The target is Rho GTPase-activating protein gacY from Dictyostelium discoideum.

Target sequence: APLEDVINRPDNPGEIPVLFEKGIAYLSRRGLQVEGLFRLSGANSQIKSLRQGFDQGEDVDLEDVEDVHTVAGLLKLYLRELPSPLFPFDLYSSFIEISKGEQTKPQKVESLKLLLSLLPPANKALSKHLFKFLGKVIENSSVNKMNSVNLSIVFAPNLLKDKEGNVMDAVADAQFVNQVVQLILDNINILF

Starting antibody Fv, numbered sequentially along each chain: VH: QVQLVQSGAEVKKPGSSVKVSCKASGGTFSDYAMNWVRQAPGQGLEWIGQIIPIFGTANYNAKFQGRVTITVDKSTTTAYMELSSLRSEDTAVYFCARGPYYDFWSGAFDIWGQGTTVTVSS VL: DIQMTQSPSSLSASVGDRVTITCKASQDISSYVAWYQQKPGKAPKFLIYAASSLQSGVPDRFSGSGSGTDFTLTISSLQPEDFATYFCQQYDSYPYTFGQGTKLEIK

Structure prediction before any mutation:
């Protein structure tokens, strides 16, 4: 379902999907010190089962999930399967052009600030919650081993997609997609 | 276009070790997981393990615990699989195979090396 | 470990036939199944991922279906080049495991 439809459902009282709210809360309590968070994988079928529970409006309780990587995978799966990516298709080329450009990093950050302001309200809200949480993951990188480079590699294919892209063939522009996401991760306090 | 080219056939004695290489061309080596899969004569496929080059971490099938080491050399875009304490049952074709590691539901292997035959005989 | 059991182990069919190969997982793996084709002396060729998604460049006579524990690969109109052994593979969780293979022989 489109992100805007999800946040408008009666079973979703907040400004972001309840799946994300609960997932971030879970990972804030249990995941920040876990090596390889978002890089290592839980069982894919368990992740999908949890996703389906949230999609059906069930009151899913993540506290019973023992494997932290399953909850991390749930957040990634949600982003991956959005009909329109968190950073929408029509802004893809704009994000890539910032990465390719010859501007200084401060100038690129100013361009990113403007570009992020163009996100639809639901996308903007989710981006803020996600990236503020990822900032906490980076703060713990000495233990969890997930710095901004590592997180950009993991998250970039889930955040930006070329409309023509196939999941198995999404290699074109990969360096630029990773670079722009890393730039966001390195400047969270300024951008959000 | 990504291609995986493996080292040549090996004949080994029981108790020795073998190290098979898998060179990736096409420049996307660090963005994918490199897997090793073997196939004994007339048998099915068996996953040995994988390495994620950018992190340098390997995951192994417990069946090969203590006998296998998977490594990478990022400067040459080459993955290696070393199997020690060889037995006749290790006679097989060994394949390297690529899969995207950053997409948790993409554990399928889309590009395979040509295979390396390892024969263990006295 | 998740066991993948294929049926049948072998079968013979004529060009033009519809062929179905099944794969059963020892536990619910949702749709995390891939299918491969392997010809003698060659590496496996990737056909299908996510149980039903056809890889680019694979002829549309190949299709996959299933969810949970039961999966099928179907060739709607068998061609001479489809003589091969077919493997399913789960990628739900480590260790990744393959079915034992189904050898398809052309009569």
């Amino acid at each position: 379902a489109p992100l805007e439809d999800v946040i408008n459902r009666p079973d979703n009282p907040g400004e972001i999907p309840v799946l994300f709210e609960k997932g971030i809360a879970y990972l804030s309590r249990r995941g920040l010190q876990v090596e390889g968070l978002f890089r290592l994988s839980g069982a894919n079928s368990q992740i999908k089962s949890l996703r389906q529970g949230f999609d059906q409006g069930e009151d899913v309780d993540l506290e019973d999930v023992e494997d932290v990587h399953t909850v991390a995978g749930l957040l990634k799966l949600y982003l991956r399967e959005l009909p329109s990516p968190l950073f929408p298709f029509d802004l893809y080329s704009s994000f890539i052009e910032i990465s390719k450009g010859e501007q200084t990093k401060p100038q690129k950050v100013e361009s990113l600030k403007l570009l992020l302001s163009l996100l639809p309200p639901a996308n903007k809200a989710l981006s803020k919650h996600l990236f503020k949480f990822l900032g906490k993951v980076i703060e713990n990188s000495s233990v969890n081993k997930m710095n901004s480079v590592n997180l950009s590699i993991v998250f970039a294919p889930n955040l930006l997609k070329d409309k023509e892209g196939n999941v198995m063939d999404a290699v074109a522009d990969a360096q630029f997609v990773n670079q722009v996401v890393q730039l966001i991760l390195d400047n969270i306090n300024i951008l959000f | 276009q990504v291609q995986l080219v493996q080292s040549g056939a090996e004949v080994k004695k029981p108790g020795s070790s073998v190290k098979v290489s898998c060179k990736a061309s096409g420049g996307t080596f660090s963005d994918y997981a490199m897997n090793w899969v073997r196939q004994a004569p007339g048998q099915g496929l068996e996953w040995i393990g994988q390495i994620i080059p950018i992190f340098g971490t390997a995951n192994y099938n417990a069946k090969f615990q203590g006998r296998v080491t998977i490594t990478v050399d990022k400067s040459t875009t080459t993955a290696y699989m070393e199997l020690s304490s060889l037995r006749s049952e290790d006679t097989a074709v060994y394949f390297c195979a690529r899969g995207p590691y950053y997409d948790f539901w993409s554990g399928a292997f889309d590009i395979w090396g040509q295979g390396t035959t390892v024969t263990v005989s006295s | 470990d998740i066991q993948m059991t294929q049926s049948p182990s072998s079968l013979s069919a004529s060009v033009g036939d519809r062929v179905t190969i099944t794969c059963k997982a020892s536990q619910d793996i949702s749709s995390y199944v891939a299918w491969y084709q392997q010809k003698p002396g060659k590496a496996p060729k990737f056909l299908i991922y996510a149980a039903s998604s056809l890889q680019s460049g694979v002829p549309d006579r190949f299709s996959g279906s299933g969810s949970g524990t039961d999966f099928t690969l179907t060739i709607s109109s068998l061609q001479p080049e489809d003589f091969a052994t077919y493997f399913c593979q789960q990628y739900d969780s480590y260790p990744y495991t393959f079915g034992q293979g189904t050898k398809l022989e052309i009569k």

All structures here are modeled, and every effect on binding is an estimate that no experiment has tested.

Step 1 makes heavy Q50E/A108Y. Gln50 in CDR-H2 has no stable target contact, and Ala108 in CDR-H3 only grazes target Met168. The pair is predicted to be advantageous and becomes the reference, the design on which further substitutions are made and judged. Neither new residue holds a contact, but the binder shifts: heavy Asn59 meets target Leu40, heavy Trp105 meets target Lys48, and heavy Tyr102 gains a backbone hydrogen bond to target Arg80, while heavy Pro100 leaves target Met168. The benefit is probably indirect.

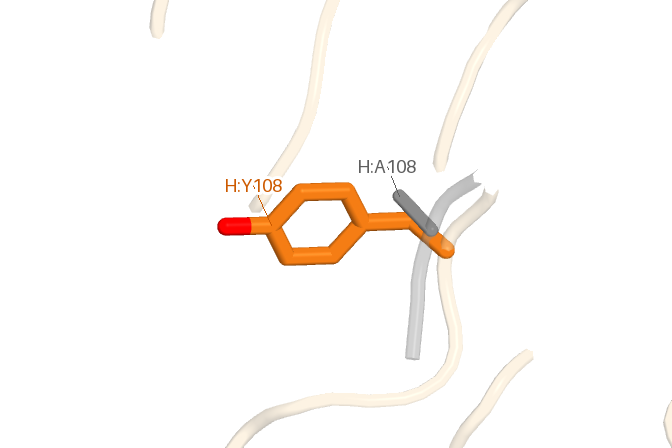
Heavy A108Y, with the old binder overlaid on the new pose, the old side chain gray, the new one orange and no target residue (otherwise blue) near enough to draw. Each close-up shows one of several predicted models, with close polar atoms joined by dashes; only those that persist from model to model count as bonds in the text.

Step 2 tries heavy I111Y at a CDR-H3 position with no lasting target contact. The substitution is predicted to be tolerated, and the reference stays. Tyrosine also finds no partner, and the backbone bond from heavy Tyr102 disappears at no evident cost.

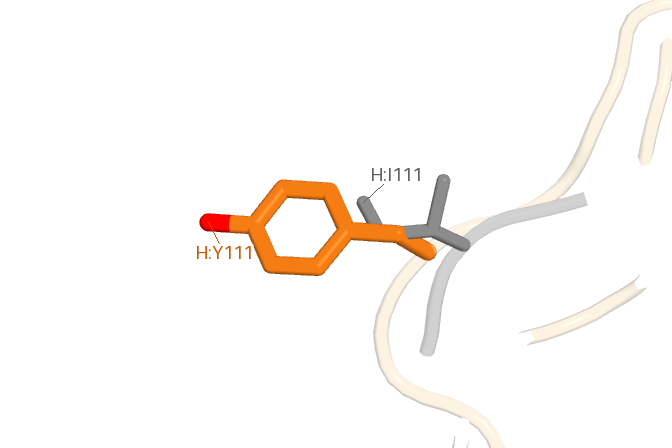
Heavy I111Y, with no target residue in range.

Step 3 combines heavy E50Q/Y108W/I111P, replacing residues that do not engage the target. The result is computed to be neutral and is not kept. The pose moves, yet the replacements stay unengaged, which may explain the latitude at these positions.

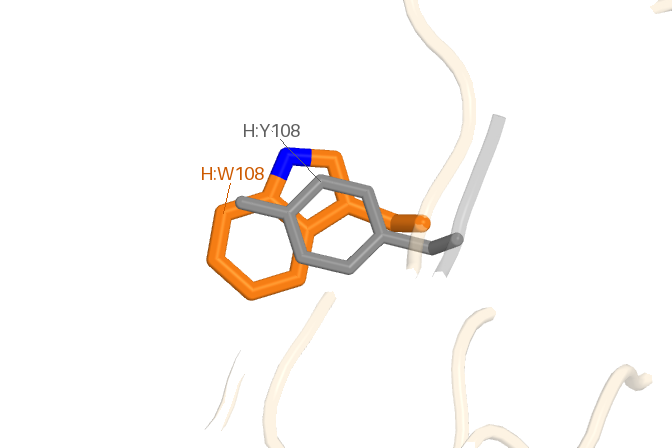
Heavy Y108W, with no target residue near enough to show.

Step 4 joins heavy D103G/F104P to light S30D. In CDR-H3, Asp103 brushes target Arg80, and Phe104 lies against target Gly73, Lys76, Leu77 and Arg80. Ser30 in CDR-L1 rests on target Ser45. The combination is predicted to be damaging. Heavy Pro104 retains only target Leu77, and heavy Gly103 just reaches target Asn44. Light Asp30 adds a salt bridge to target Lys48, but the lost aromatic packing and altered loop backbone probably outweigh it.

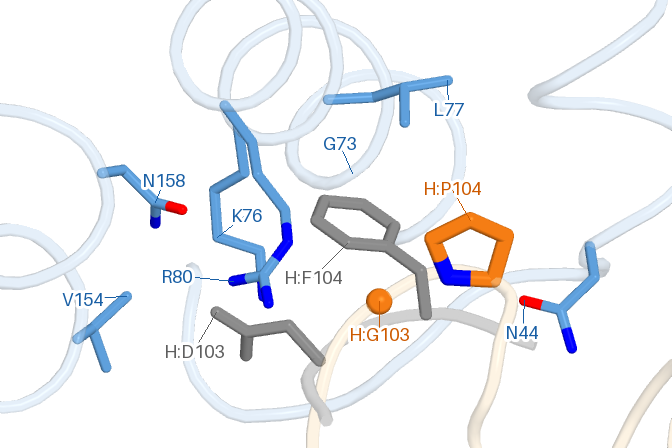
Heavy D103G/F104P among target residues including Asn44, Gly73, Lys76, Leu77 and Arg80.

Step 5 makes heavy T57Q/Y101D with light I29H. Thr57 in CDR-H2 hydrogen-bonds to target Arg39, which heavy Tyr101 skims, and light Ile29 has a glancing contact with target Ser45. This set is computed to be strongly unfavorable. No reliable pose emerges, so contacts cannot explain the loss or single out a substitution.

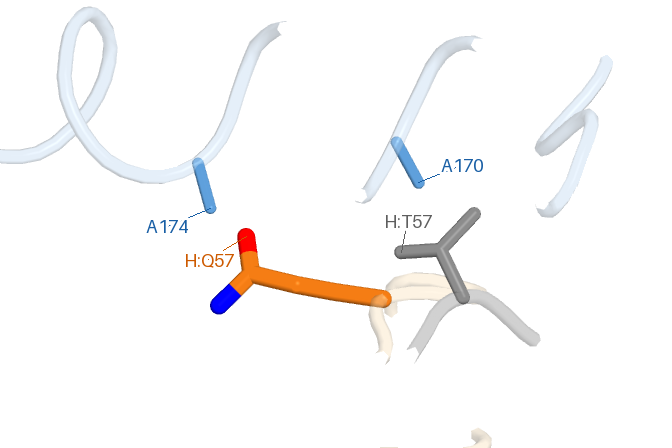
Heavy T57Q, with the old binder overlaid on the new pose and target Ala170 and Ala174 drawn.

Step 6 introduces heavy E50Q/W105D/I111Y. Of the outgoing residues, only Trp105 in CDR-H3 engages the target, at Asn44, Lys48 and Leu77. The change is computed to be favorable and gives the new reference. Heavy Asp105 forms a salt bridge with target Arg80, while Gln50 and Tyr111 make no regular contact. Heavy Asp103 settles against target Lys76, heavy Phe104 against target Ile47 and heavy Thr57 against target Arg39, although heavy Tyr102 loses its backbone bond and light Tyr32 leaves target Ser45. A small acid plausibly suits this basic surface and lets its neighbors seat more closely, though the step does not isolate it.

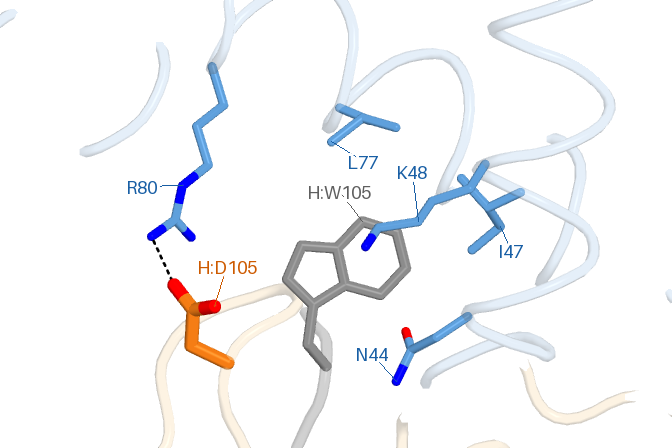
Heavy W105D with target Asn44, Ile47, Lys48, Leu77 and Arg80.

Step 7 tests heavy D31Y in CDR-H1, where the aspartate has no regular target partner. It is predicted to be tolerated, without gain, and is not carried forward. Tyr31 touches target Ala174 and hydrogen-bonds to target Asn178, and heavy Tyr102 picks up target Arg80 and Pro157. Meanwhile heavy Asp103 trades target Lys76 for Arg80, and heavy Thr57 loses its packing on target Arg39. The gains and losses may simply cancel.

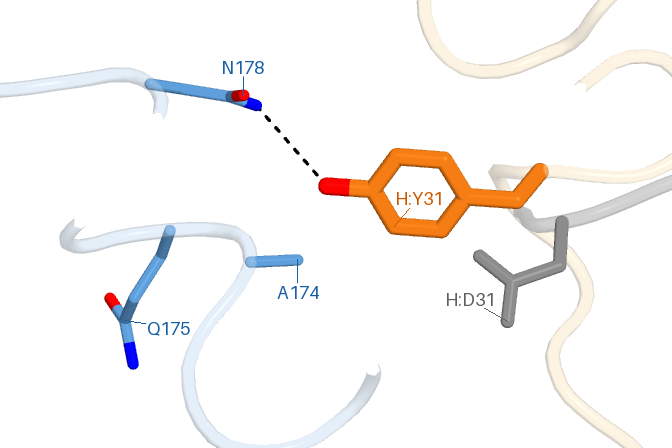
Heavy D31Y with target Ala174, Gln175 and Asn178.

Step 8 pairs heavy D105W with light Y96W. Heavy Asp105 bridges to target Arg80, whereas Tyr96 in CDR-L3 has no persistent contact. The pair is computed to be unfavorable. Heavy Trp105 lies against target Lys48 and Leu77, but the Arg80 bridge is gone, heavy Asp103 loses its salt bridge to target Lys76, and heavy Asn59 leaves target Leu40. Lost charge pairing is a likely cause, although light Trp96, itself unengaged, could act indirectly.

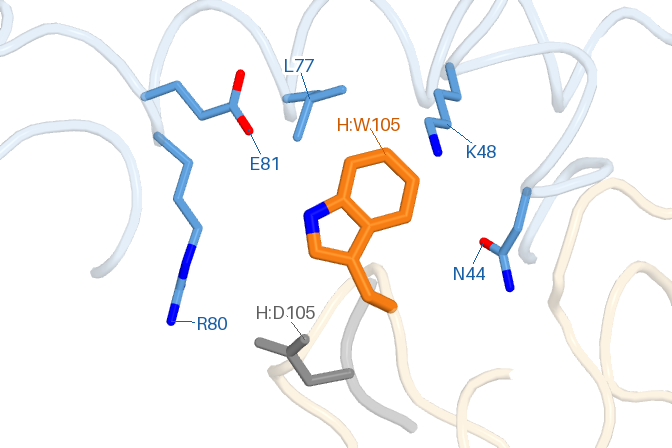
Heavy D105W with target Asn44, Lys48, Leu77, Arg80 and Glu81.

Step 9 makes heavy D31Y/F104W/D105E. Asp31 is unpartnered, Phe104 sits among target Ile47, Gly73, Lys76, Leu77 and Arg80, and Asp105 pairs with that arginine. The predicted effect is slightly damaging. Heavy Tyr31 again reaches target Ala174, but heavy Trp104 keeps only target Leu77, and heavy Glu105 holds no bridge. Both CDR-H3 substitutions preserve chemical class while adding size, which suggests that fit matters here.

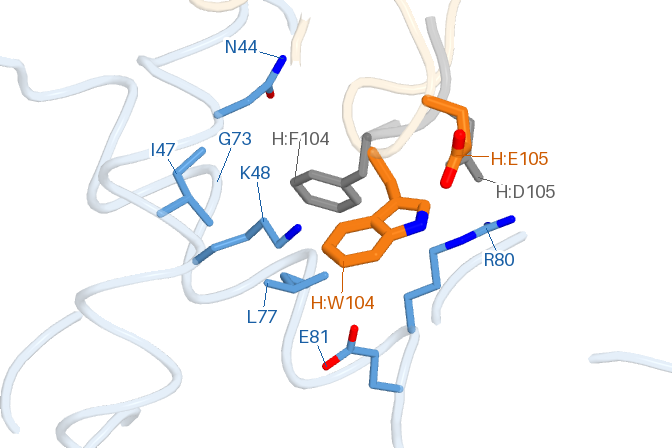
Heavy F104W/D105E among target residues including Ile47, Gly73, Leu77 and Arg80.

Step 10 changes one CDR-L3 residue, light S93R, where the serine rests on target Ala43. This is predicted to be advantageous, and the variant becomes the reference. Arg93 keeps that contact and adds a hydrogen bond to target Ser45, so its reach and donor groups probably account for the gain. In this model, heavy Asp105 no longer has a steady partner.

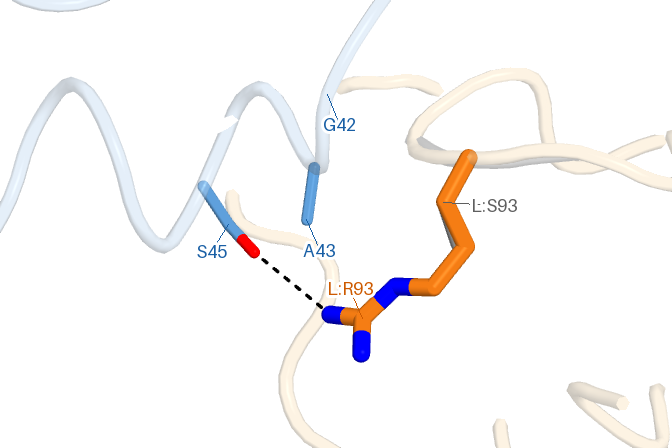
Light S93R with target Gly42, Ala43 and Ser45.

Step 11 combines heavy N59W/D105W with light R93S. Asn59 in CDR-H2 touches target Leu40, heavy Asp105 is unpartnered, and light Arg93 contacts target Ala43 and Ser45. The computed result is highly unfavorable. Without a dependable pose, the contacts give no explanation. Tryptophan might crowd target Leu40, but the accompanying reversions prevent a firm assignment.

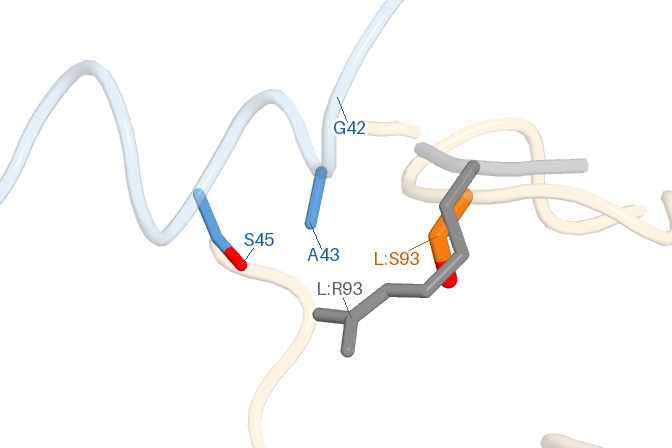
Light R93S with target Gly42, Ala43 and Ser45.

Step 12 makes heavy D105W/S106T with light R93S. Neither heavy residue has a stable contact, while light Arg93 holds target Ala43 and Ser45. These substitutions are predicted to be damaging. Heavy Trp105 covers target Asn44, Ile47, Lys48 and Leu77, and heavy Thr106 gains a backbone hydrogen bond to that asparagine. However, light Ser93 lacks the bond to target Ser45, heavy Asp103 switches from target Lys76 to Arg80, and heavy Phe104 leaves target Ile47. The new contacts apparently do not repay those displaced.

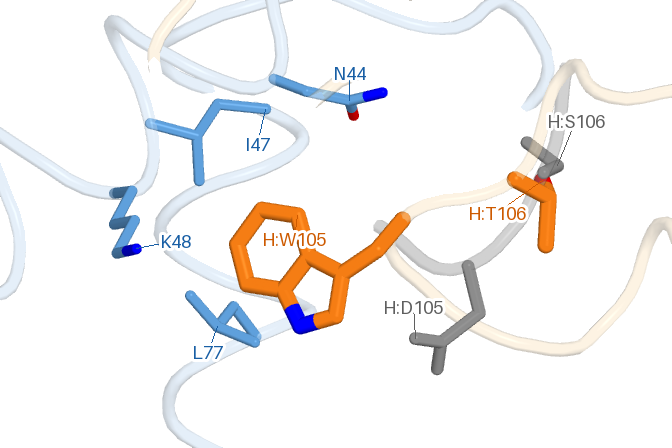
Heavy D105W/S106T, with the old binder overlaid on the new pose, beside target Asn44, Ile47, Lys48 and Leu77.

Step 13 applies heavy F104Y/D105W and light R93S. Heavy Phe104 occupies its site around target Gly73 and Leu77, heavy Asp105 is free, and light Arg93 meets target Ala43 and Ser45. The variant is predicted to be severely damaging to binding. Heavy Tyr104 retains only target Ile47 and Leu77, heavy Trp105 finds no stable contact, and light Ser93 keeps only target Ala43. The added hydroxyl may fit poorly in the phenylalanine site, although it is not tested alone.

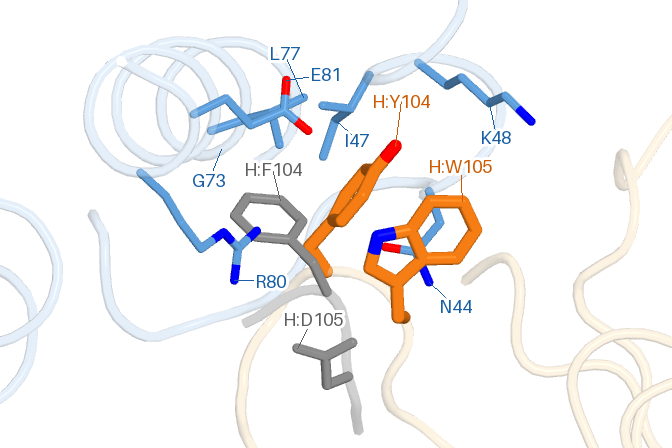
Heavy F104Y/D105W among target residues including Ile47, Gly73, Leu77 and Arg80.

Step 14 makes heavy T57E/D105W with light R93S. Heavy Thr57 lies against target Arg39 and hydrogen-bonds to it, heavy Asp105 lacks a partner, and light Arg93 touches target Ala43 and Ser45. The set is computed to be unfavorable. Heavy Glu57 still touches target Arg39, but loses the hydrogen bond and approaches target Glu35, which may repel it. Heavy Trp105 regains target Asn44, Lys48 and Leu77, while heavy Asp103, heavy Phe104 and light residue 93 lose target Lys76, Ile47 and Ser45, respectively. The reversions may therefore explain much of the cost.

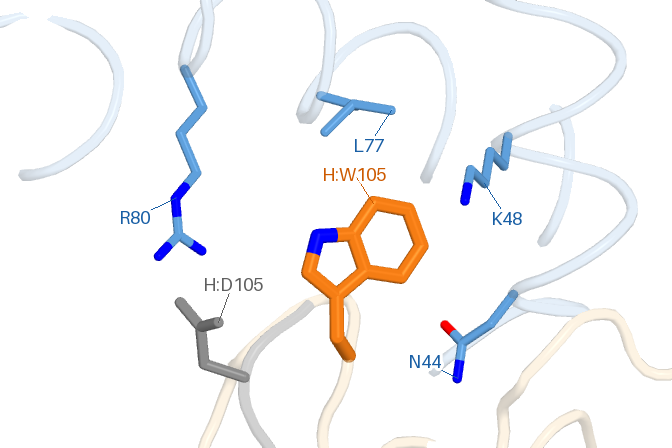
Heavy D105W with target Asn44, Lys48, Leu77 and Arg80.

The best design is the reference from step 10, carrying heavy W105D/A108Y/I111Y and light S93R. It is computed to be far more favorable than the start, with a confidently modeled interface.

Final sequence: VH: QVQLVQSGAEVKKPGSSVKVSCKASGGTFSDYAMNWVRQAPGQGLEWIGQIIPIFGTANYNAKFQGRVTITVDKSTTTAYMELSSLRSEDTAVYFCARGPYYDFDSGYFDYWGQGTTVTVSS VL: DIQMTQSPSSLSASVGDRVTITCKASQDISSYVAWYQQKPGKAPKFLIYAASSLQSGVPDRFSGSGSGTDFTLTISSLQPEDFATYFCQQYDRYPYTFGQGTKLEIK

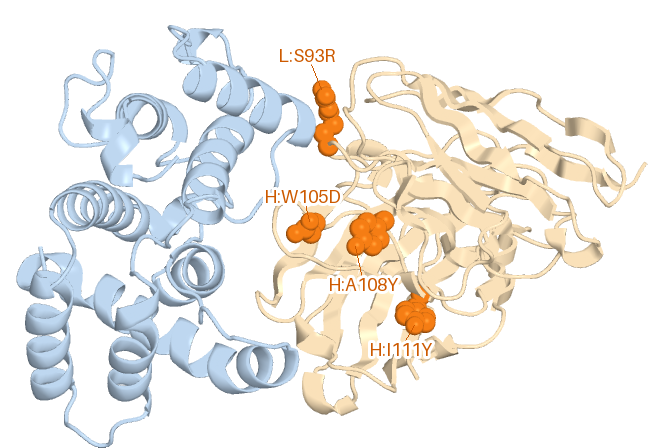
The whole final complex, with the target pale blue, the binder pale orange and side chains that differ from the start as orange spheres.

The predictions favor phenylalanine at heavy 104, seated among target Ile47, Gly73, Lys76, Leu77 and Arg80 and flanked by short acids. Heavy Asp103 pairs with target Lys76, while heavy Asp105 may help partly by leaving room, since its own salt bridge does not persist. In CDR-H2, the preferred design keeps hydrophobic Ile54 and Phe55 against target Ile153, with compact, polar Thr57 and Asn59 at target Arg39 and Leu40. On the light chain, it uses hydrogen bonds from the Tyr91 backbone, Asp92 and Arg93 to target Asn44 and Ser45.

The models argue against proline or larger aromatics at heavy 104, a return to tryptophan at heavy 105, bulk at heavy 59, and glutamate or glutamine at heavy 57, although each warning rests on combined substitutions. They favor added contacts that leave the existing ones in place.